Mutations in a nanobody designed against human CEACAM18

Target, the Ig-like C2-type domain of the human cell adhesion molecule CEACAM18: PDYVLLRSNPDDFNGIVTAEIGSQVEMECICYSFLDLKYHWIHNGSLLNFSDAKMNLSSLAWEQMGRYRCTVENPVTQLIMYMDVRIQ

Starting nanobody: EVQLVESGGGVVQPGGSLRLSCAASGFTFSGADIYWYRQAAGIERELIAAIDDEDFPFYVDSVKGRFTISRDNSENTMYLQMNSLRAEDTGLYYCARAVILDKSGNRRLLRIGSWGQGTLVTVSS

A model of the two together, with the target as the first chain:
């Protein structure tokens, strides 16, 4: 089965990324597949208009805090995988 | 047999409201994520709202604040309350069920197992 891993910089601890306003936060859905996978990101109940596997918040704003979900869809098998991380 | 049936579509004026239903048979909602999609003519089907197995909802920006997804496990039915409808909301609305296949910490593996036939919403003046 496919795997999804969510990697971040700064590194998470138990799914929590600790970062200050104005700092850089990078998050990436890592999934090994030869297929073109579909990615989407959810932030605090909003589906973001962003479909890349890597999200870079170059200067963290207060509004960007909270729960992020990276979702990876395999359109051939209809499998969906997701993994959450919190920025605080 | 697992089936999903959408209903509640119709013709409505801009600014109006509709409530869509997605009735499920052959499974219980308690182990599933439910998704609402819409498809306008000539456009790919787009995800607009979802609710996960923990009843946590999410929405695209274009509908957030106007649409509300909810679940009634006693009736095995999902709802999409649509308020302040606009002409661009016109389209065929589908529900879809994803079944949790594996659950580990903050990770889920799911499979979309069924789709409904769709219910048409037309917003016109």
């Amino acid at each position: 089965p496919d795997y999804v891993l969510l990697r971040s910089n700064p590194d998470d601890f138990n799914g929590i990324v600790t970062a200050e306003i104005g700092s850089q936060v990078e998050m990436e859905c890592i999934c090994y597949s030869f297929l073109d996978l579909k990615y989407h990101w959810i932030h605090n109940g909003s589906l973001l208009n962003f479909s890349d596997a890597k999200m870079n918040l170059s200067s963290l704003a207060w509004e960007q805090m909270g729960r992020y979900r990276c979702t990876v869809e395999n359109p051939v098998t209809q499998l969906i995988m997701y993994m959450d991380v919190r920025i605080q | 047999e697992v089936q999903l049936v959408e209903s509640g579509g119709g013709v409505v004026q801009p600014g109006g409201s509709l409530r869509l239903s997605c009735a499920a048979s052959g499974f219980t909602f308690s182990g599933a994520d439910i998704y609402w999609y819409r498809q306008a003519a000539g456009i790919e089907r787009e995800l607009i709202a979802a609710i996960d197995d923990e009843d946590f909802p999410f929405y695209v920006d274009s509908v957030k604040g106007r649409f509300t997804i909810s679940r009634d496990n006693s009736e095995n039915t999902m709802y999409l309350q649509m308020n302040s409808l606009r002409a661009e909301d016109t389209g065929l609305y589908y529900c879809a069920r994803a079944v949790i296949l594996d659950k580990s910490g903050n990770r889920r593996l799911l499979r979309i197992g069924s789709w409904g036939q769709g219910t048409l919403v037309t917003v016109s003046s």

The site has two main parts. The nanobody's CDR3 runs along a target strand, pairing backbone to backbone with target Gln78, Ile80, Tyr82 and Asp84, while Asp33 of CDR1 hydrogen bonds to target Tyr82. CDR2 meets the target loop from Gly45 to Leu47 and the nearby target residues Ile42, Arg67 and Arg69, with binder Asp52 forming salt bridges to the arginines. Numbering is sequential along each chain and follows no antibody scheme.

All structures and binding outcomes here are predicted, and none is measured. Each variant is compared with the reference, the best design so far, which at first is the starting nanobody.

With isoleucine in place of Leu110 in CDR3, the nanobody is expected to be a weaker binder. Leu110 pairs its backbone with target Ile80 and rests its side chain against target Ile80 and Tyr82. The variant cannot be placed reliably on the target, so its contacts are unknown. Since size and hydrophobicity hardly change, the position seems sensitive to shape.

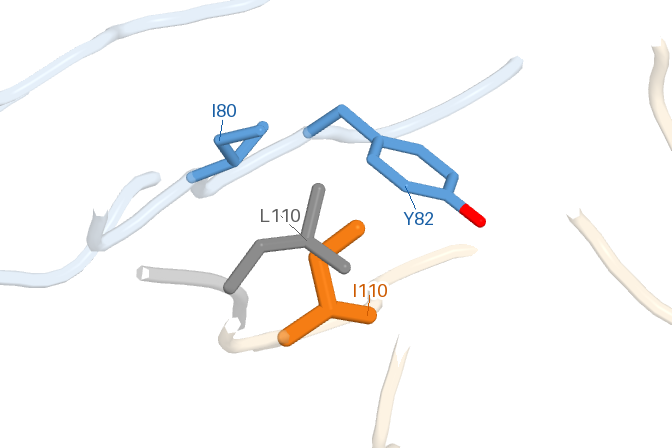
Isoleucine in place of Leu110 near target Ile80 and Tyr82, with the old side chain gray, the new one orange and the target residues blue. Dashes in these pictures mark polar contacts in a single prediction; the text counts only contacts that most of the models share.

Isoleucine in place of Arg111, the next CDR3 residue, is also expected to give a weaker binder. The arginine lies against target Leu79, and the variant has no dependable bound structure. A hydrophobic residue looks reasonable beside a leucine, but isoleucine branches close to the backbone and may fit less well than the slender stem of arginine.

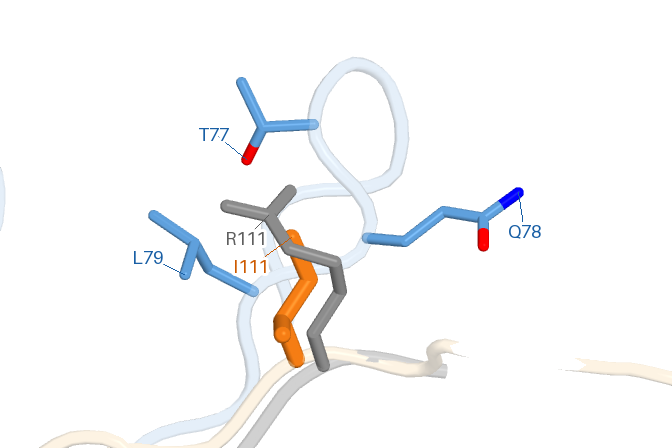
Isoleucine in place of Arg111, with target Thr77, Gln78 and Leu79.

The variant with glutamate in place of Asp33 in CDR1 is expected to be a weaker binder. Asp33 hydrogen bonds to target Tyr82, and how the variant sits is uncertain. The charge is unchanged, so the extra methylene may carry the carboxylate past the position that bond needs.

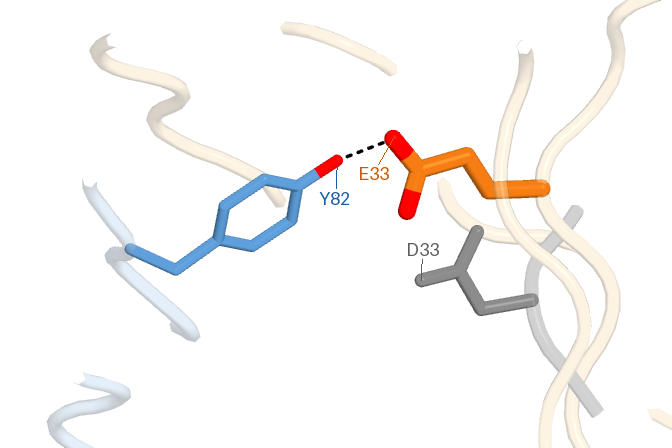
Glutamate in place of Asp33, with target Tyr82.

Phenylalanine in place of Tyr59 in CDR2 leaves predicted binding about the same. Both residues hydrogen bond to target Gly45 and Leu47 through the backbone, which probably explains why the hydroxyl is dispensable. The starting design remains the reference.

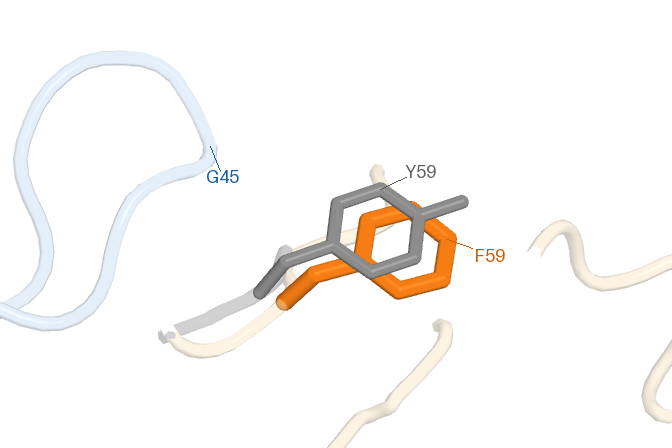
Phenylalanine in place of Tyr59, with target Gly45.

With tyrosine in place of Phe58 in CDR2, the nanobody is expected to be a stronger binder. The ring lies against target Ile42 and Gly45 before and after, while binder Arg107 loses its contact with target Val4. The hydroxyl may suit the polar surroundings of this patch, but no new hydrogen bond appears to explain the gain. This variant becomes the reference.

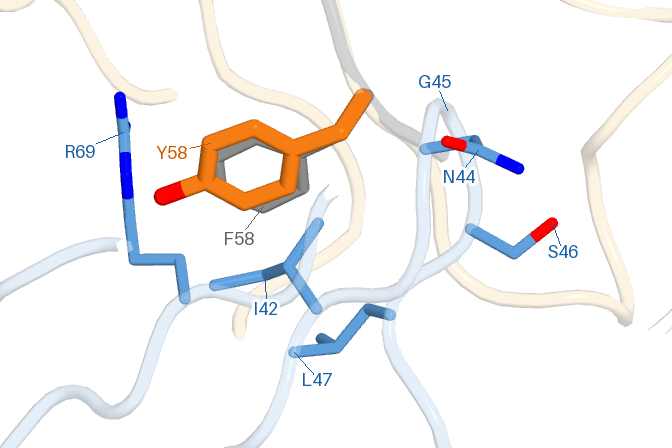
Tyrosine in place of Phe58, with target Ile42, Asn44 to Leu47, and Arg69.

Tyrosine in place of Leu110 in CDR3 is expected to make a much weaker binder. Where leucine fits against target Ile80 and Tyr82, the variant yields no trustworthy arrangement. A long, rigid ring with a polar tip is probably too much for that space.

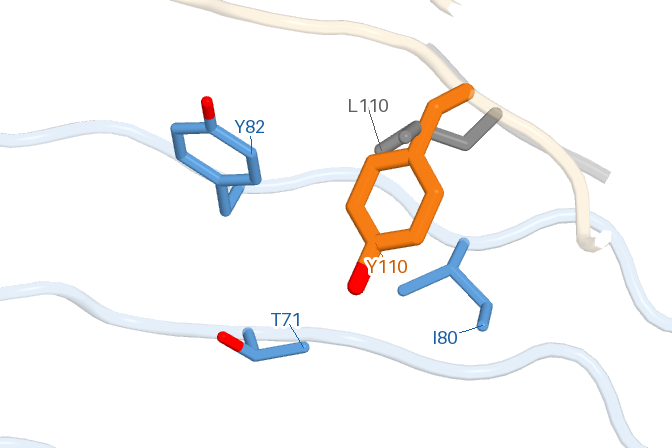
Tyrosine in place of Leu110, with target Thr71, Ile80 and Tyr82.

The variant with isoleucine in place of Pro57 in CDR2 is expected to be a stronger binder. Proline only grazes target Gly45, and isoleucine only grazes target Asn44 and Gly45. However, the neighbouring binder residue Phe56 gains contacts with target Ile42 and Arg69, and binder Arg107 regains target Val4. The benefit is plausibly indirect: without the constraint of proline, the loop may seat Phe56 better. The new reference carries Ile57 and Tyr58.

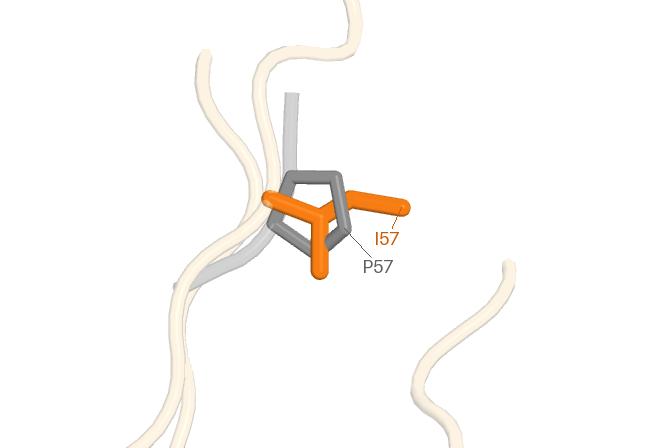
Isoleucine in place of Pro57, with no target residue close enough to be drawn.

With tryptophan in place of Leu110 in CDR3, a much weaker binder is expected. No reliable complex emerges to show what becomes of the contacts with target Ile80 and Tyr82. Together with isoleucine and tyrosine, this suggests a spot that fits leucine closely and accepts neither different branching nor aromatic bulk.

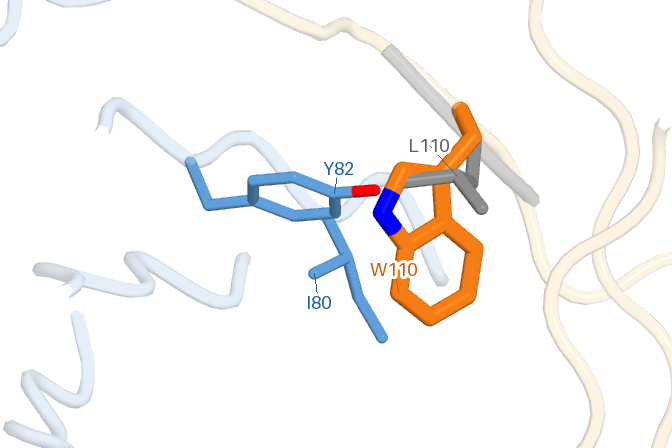
Tryptophan in place of Leu110, with target Ile80 and Tyr82.

Leucine in place of Arg111 in CDR3 is expected to give a binder of similar strength and is not kept. It preserves the contact with target Leu79 and adds target Gln78. The positive charge therefore seems unnecessary, and the earlier loss with isoleucine may reflect shape, although that mutation was made in a different reference.

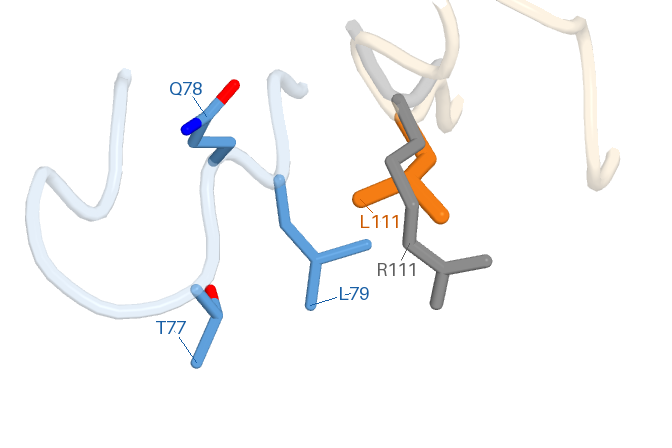
Leucine in place of Arg111, with target Thr77, Gln78 and Leu79.

With histidine in place of Ile112 in CDR3, the nanobody is expected to be a stronger binder. Histidine keeps the backbone pairing with target Gln78 and the contact with target Ile80. It gives up isoleucine's packing against Gln78, and binder Arg107 no longer leans on target Val4. A flat, partly polar ring may suit this end of the strand, though the contacts alone do not account for the gain. His112 joins Ile57 and Tyr58 in the reference.

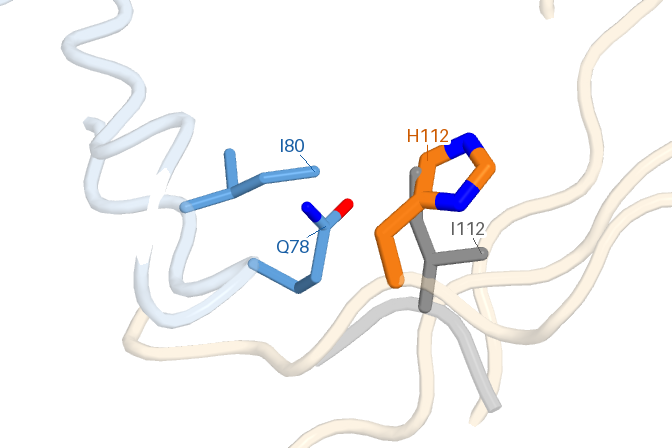
Histidine in place of Ile112, with target Gln78 and Ile80.

Asparagine in place of His112 at the same CDR3 position is expected to make a much weaker binder, and its placement on the target is unresolved. Histidine and isoleucine both cover target Ile80 while their backbone pairs with target Gln78. Asparagine, small and polar, may offer too little surface to do the same.

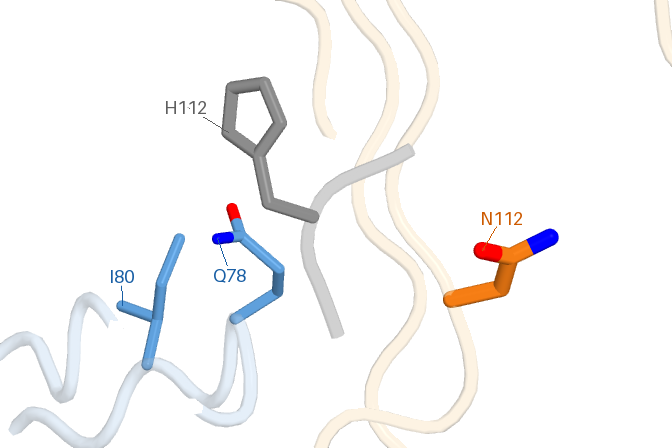
Asparagine in place of His112, laid onto the reference pose, with target Gln78 and Ile80.

The variant with methionine in place of Arg108 in CDR3 is expected to be a much weaker binder. Arg108 pairs its backbone with target Tyr82 and also lies against that residue, whereas the variant finds no convincing position. Methionine is long and flexible too, so the missing charge or flat guanidinium group may be what matters.

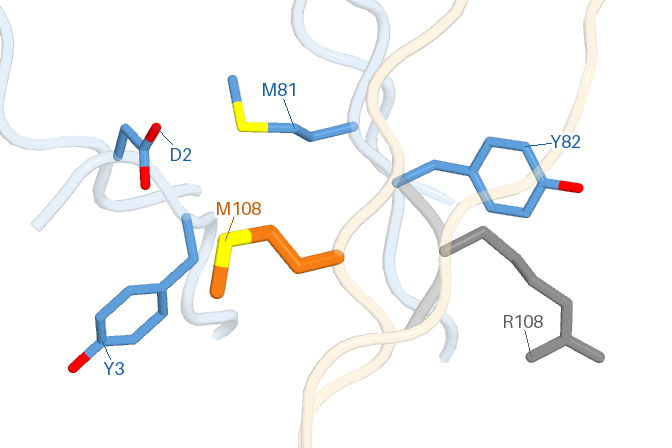
Methionine in place of Arg108, laid onto the reference pose, with target Asp2, Tyr3, Met81 and Tyr82.

With lysine in place of Leu109 in CDR3, expected binding is essentially unchanged, and the reference stays. Leucine contacts target Met81 in the current reference, and lysine reaches both target Leu79 and Met81. Its hydrocarbon stem can probably stand in for leucine while the charged tip stays in water.

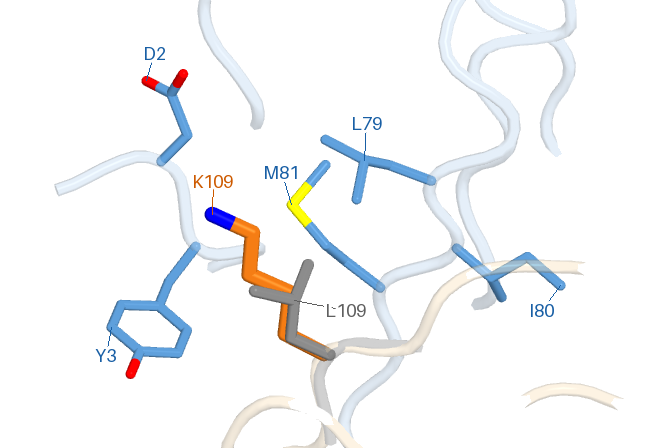
Lysine in place of Leu109, with target Asp2, Tyr3 and Leu79 to Met81.

Tyrosine in place of Arg108 in CDR3 is expected to give a much weaker binder. An aromatic ring could in principle replace arginine against target Tyr82, but no credible bound structure results. Since neither a flexible neutral chain nor a flat ring substitutes, the position may need arginine's combination of reach, charge and hydrogen bonding.

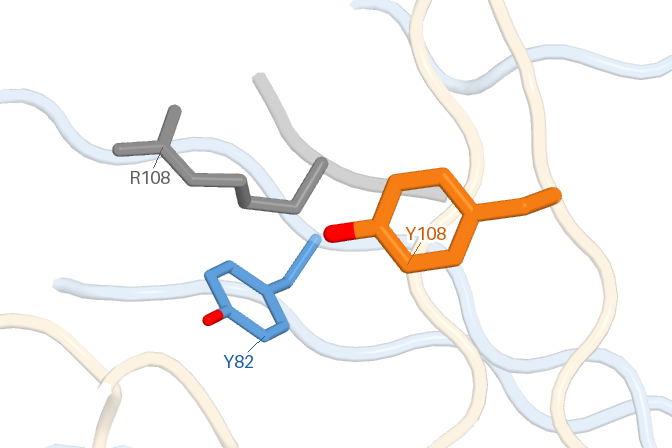
Tyrosine in place of Arg108, laid onto the reference pose, with target Tyr82.

With proline in place of Leu101 in CDR3, the nanobody is expected to be a much weaker binder. Leu101 only brushes target Leu79, yet the variant cannot be positioned with any certainty. So light a contact hardly explains the loss. Leucine may instead support the shape of CDR3, which proline could disturb by restricting the backbone and removing its amide hydrogen.

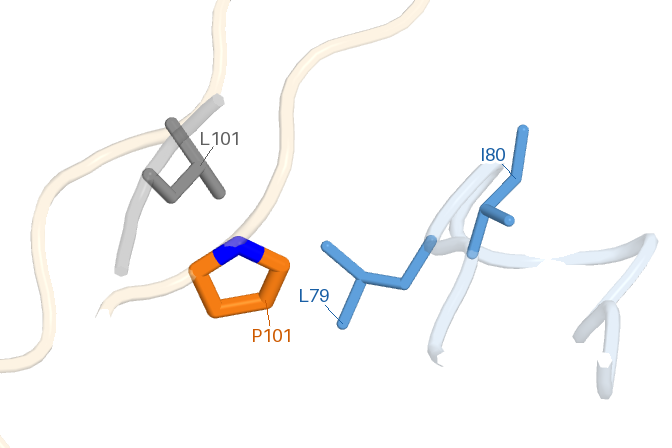
Proline in place of Leu101, laid onto the reference pose, with target Leu79 and Ile80.

The variant with tryptophan in place of Arg107 in CDR3 is expected to bind about as well as the reference. The arginine, which now hydrogen bonds to the backbone of target Val4, gives way to a ring lying against target Tyr3, Met81 and Met83. Binder Arg111 also loses a hydrogen bond to the backbone of target Thr77. New packing may roughly offset lost polar bonds, and the mutation is not kept.

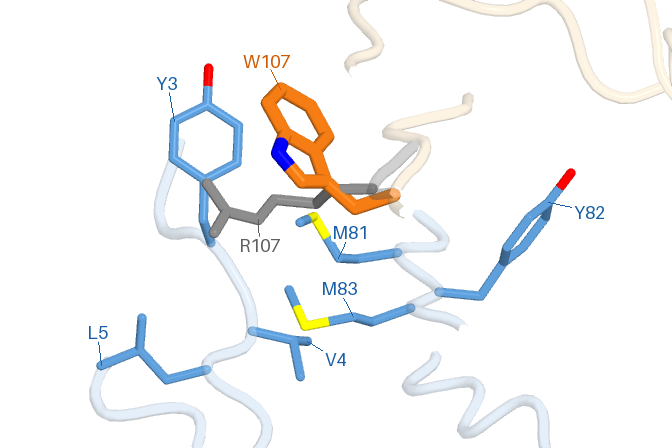
Tryptophan in place of Arg107, with target Tyr3 to Leu5 and Met81 to Met83.

Tyrosine in place of Leu101 in CDR3 is expected to make a much weaker binder. There is no dependable complex to compare with leucine's slight touch on target Leu79. Tyrosine has an ordinary backbone, so the losses with both it and proline suggest that the leucine side chain itself matters, perhaps by fitting within the loop.

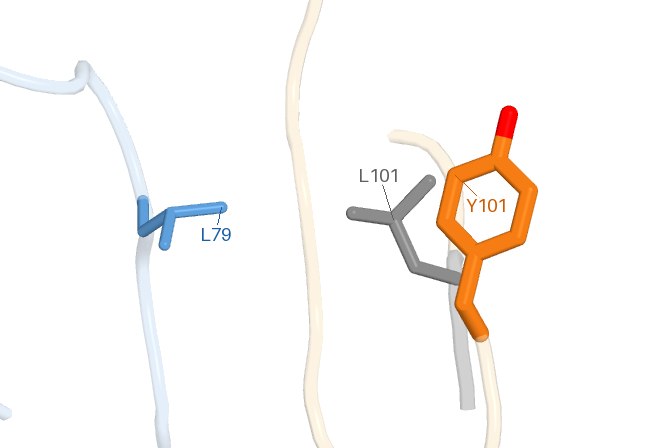
Tyrosine in place of Leu101, laid onto the reference pose, with target Leu79.

With tyrosine in place of Arg107 in CDR3, the nanobody is expected to be neither a stronger nor a weaker binder, and arginine stays. The ring trades the hydrogen bond to target Val4 for packing against target Val4 and Met83. Binder Asn106 loses its contact with target Met83, and binder Arg111 its bond to target Thr77. As with tryptophan, gains and losses appear to cancel.

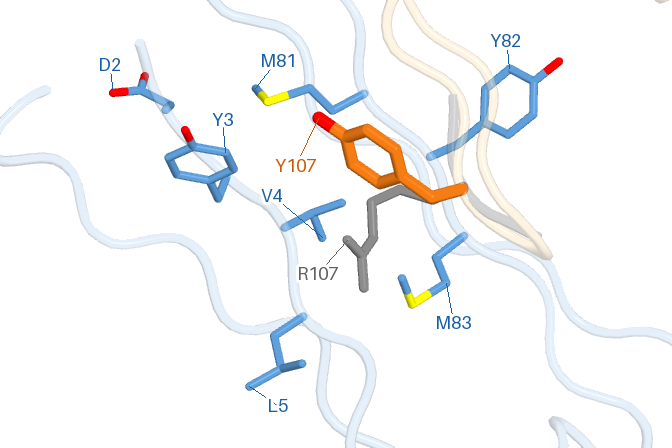
Tyrosine in place of Arg107, with target Asp2 to Leu5 and Met81 to Met83.

The best design overall: EVQLVESGGGVVQPGGSLRLSCAASGFTFSGADIYWYRQAAGIERELIAAIDDEDFIYYVDSVKGRFTISRDNSENTMYLQMNSLRAEDTGLYYCARAVILDKSGNRRLLRHGSWGQGTLVTVSS

It carries isoleucine in place of Pro57, tyrosine in place of Phe58 and histidine in place of Ile112. It is expected to be a much stronger binder than the starting nanobody, and its interface is predicted with moderate confidence.

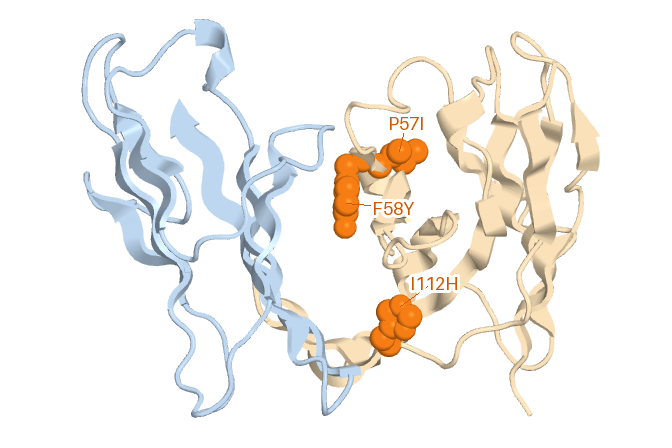
The whole final complex, with the target pale blue, the binder pale orange and the changed side chains Ile57, Tyr58 and His112 as orange spheres.

The predictions favor a binder whose CDR3 pairs with the target strand, using the backbone of Asn106, Arg108, Leu110 and His112 against target Asp84, Tyr82, Ile80 and Gln78, respectively. The side chains facing target Ile80 and Tyr82 are demanding: arginine is preferred at 108, leucine at 110, and histidine over isoleucine at 112. The intervening binder positions are more forgiving, accepting aromatics at 107, lysine at 109 and leucine at 111, though without gain.

In CDR2, the predictions favor isoleucine over proline at 57, flanked by the rings of Phe56 and Tyr58 against target Ile42. Binder Asp52 supplies a salt bridge to target Arg69, and position 59 works through its backbone with either tyrosine or phenylalanine. Elsewhere in the binder, they favor keeping the short Asp33 and also Leu101, despite its slight contact. They weigh against glutamate at 33, proline or tyrosine at 101, methionine or tyrosine at 108, aromatic bulk at 110, isoleucine at 110 or 111, and asparagine at 112.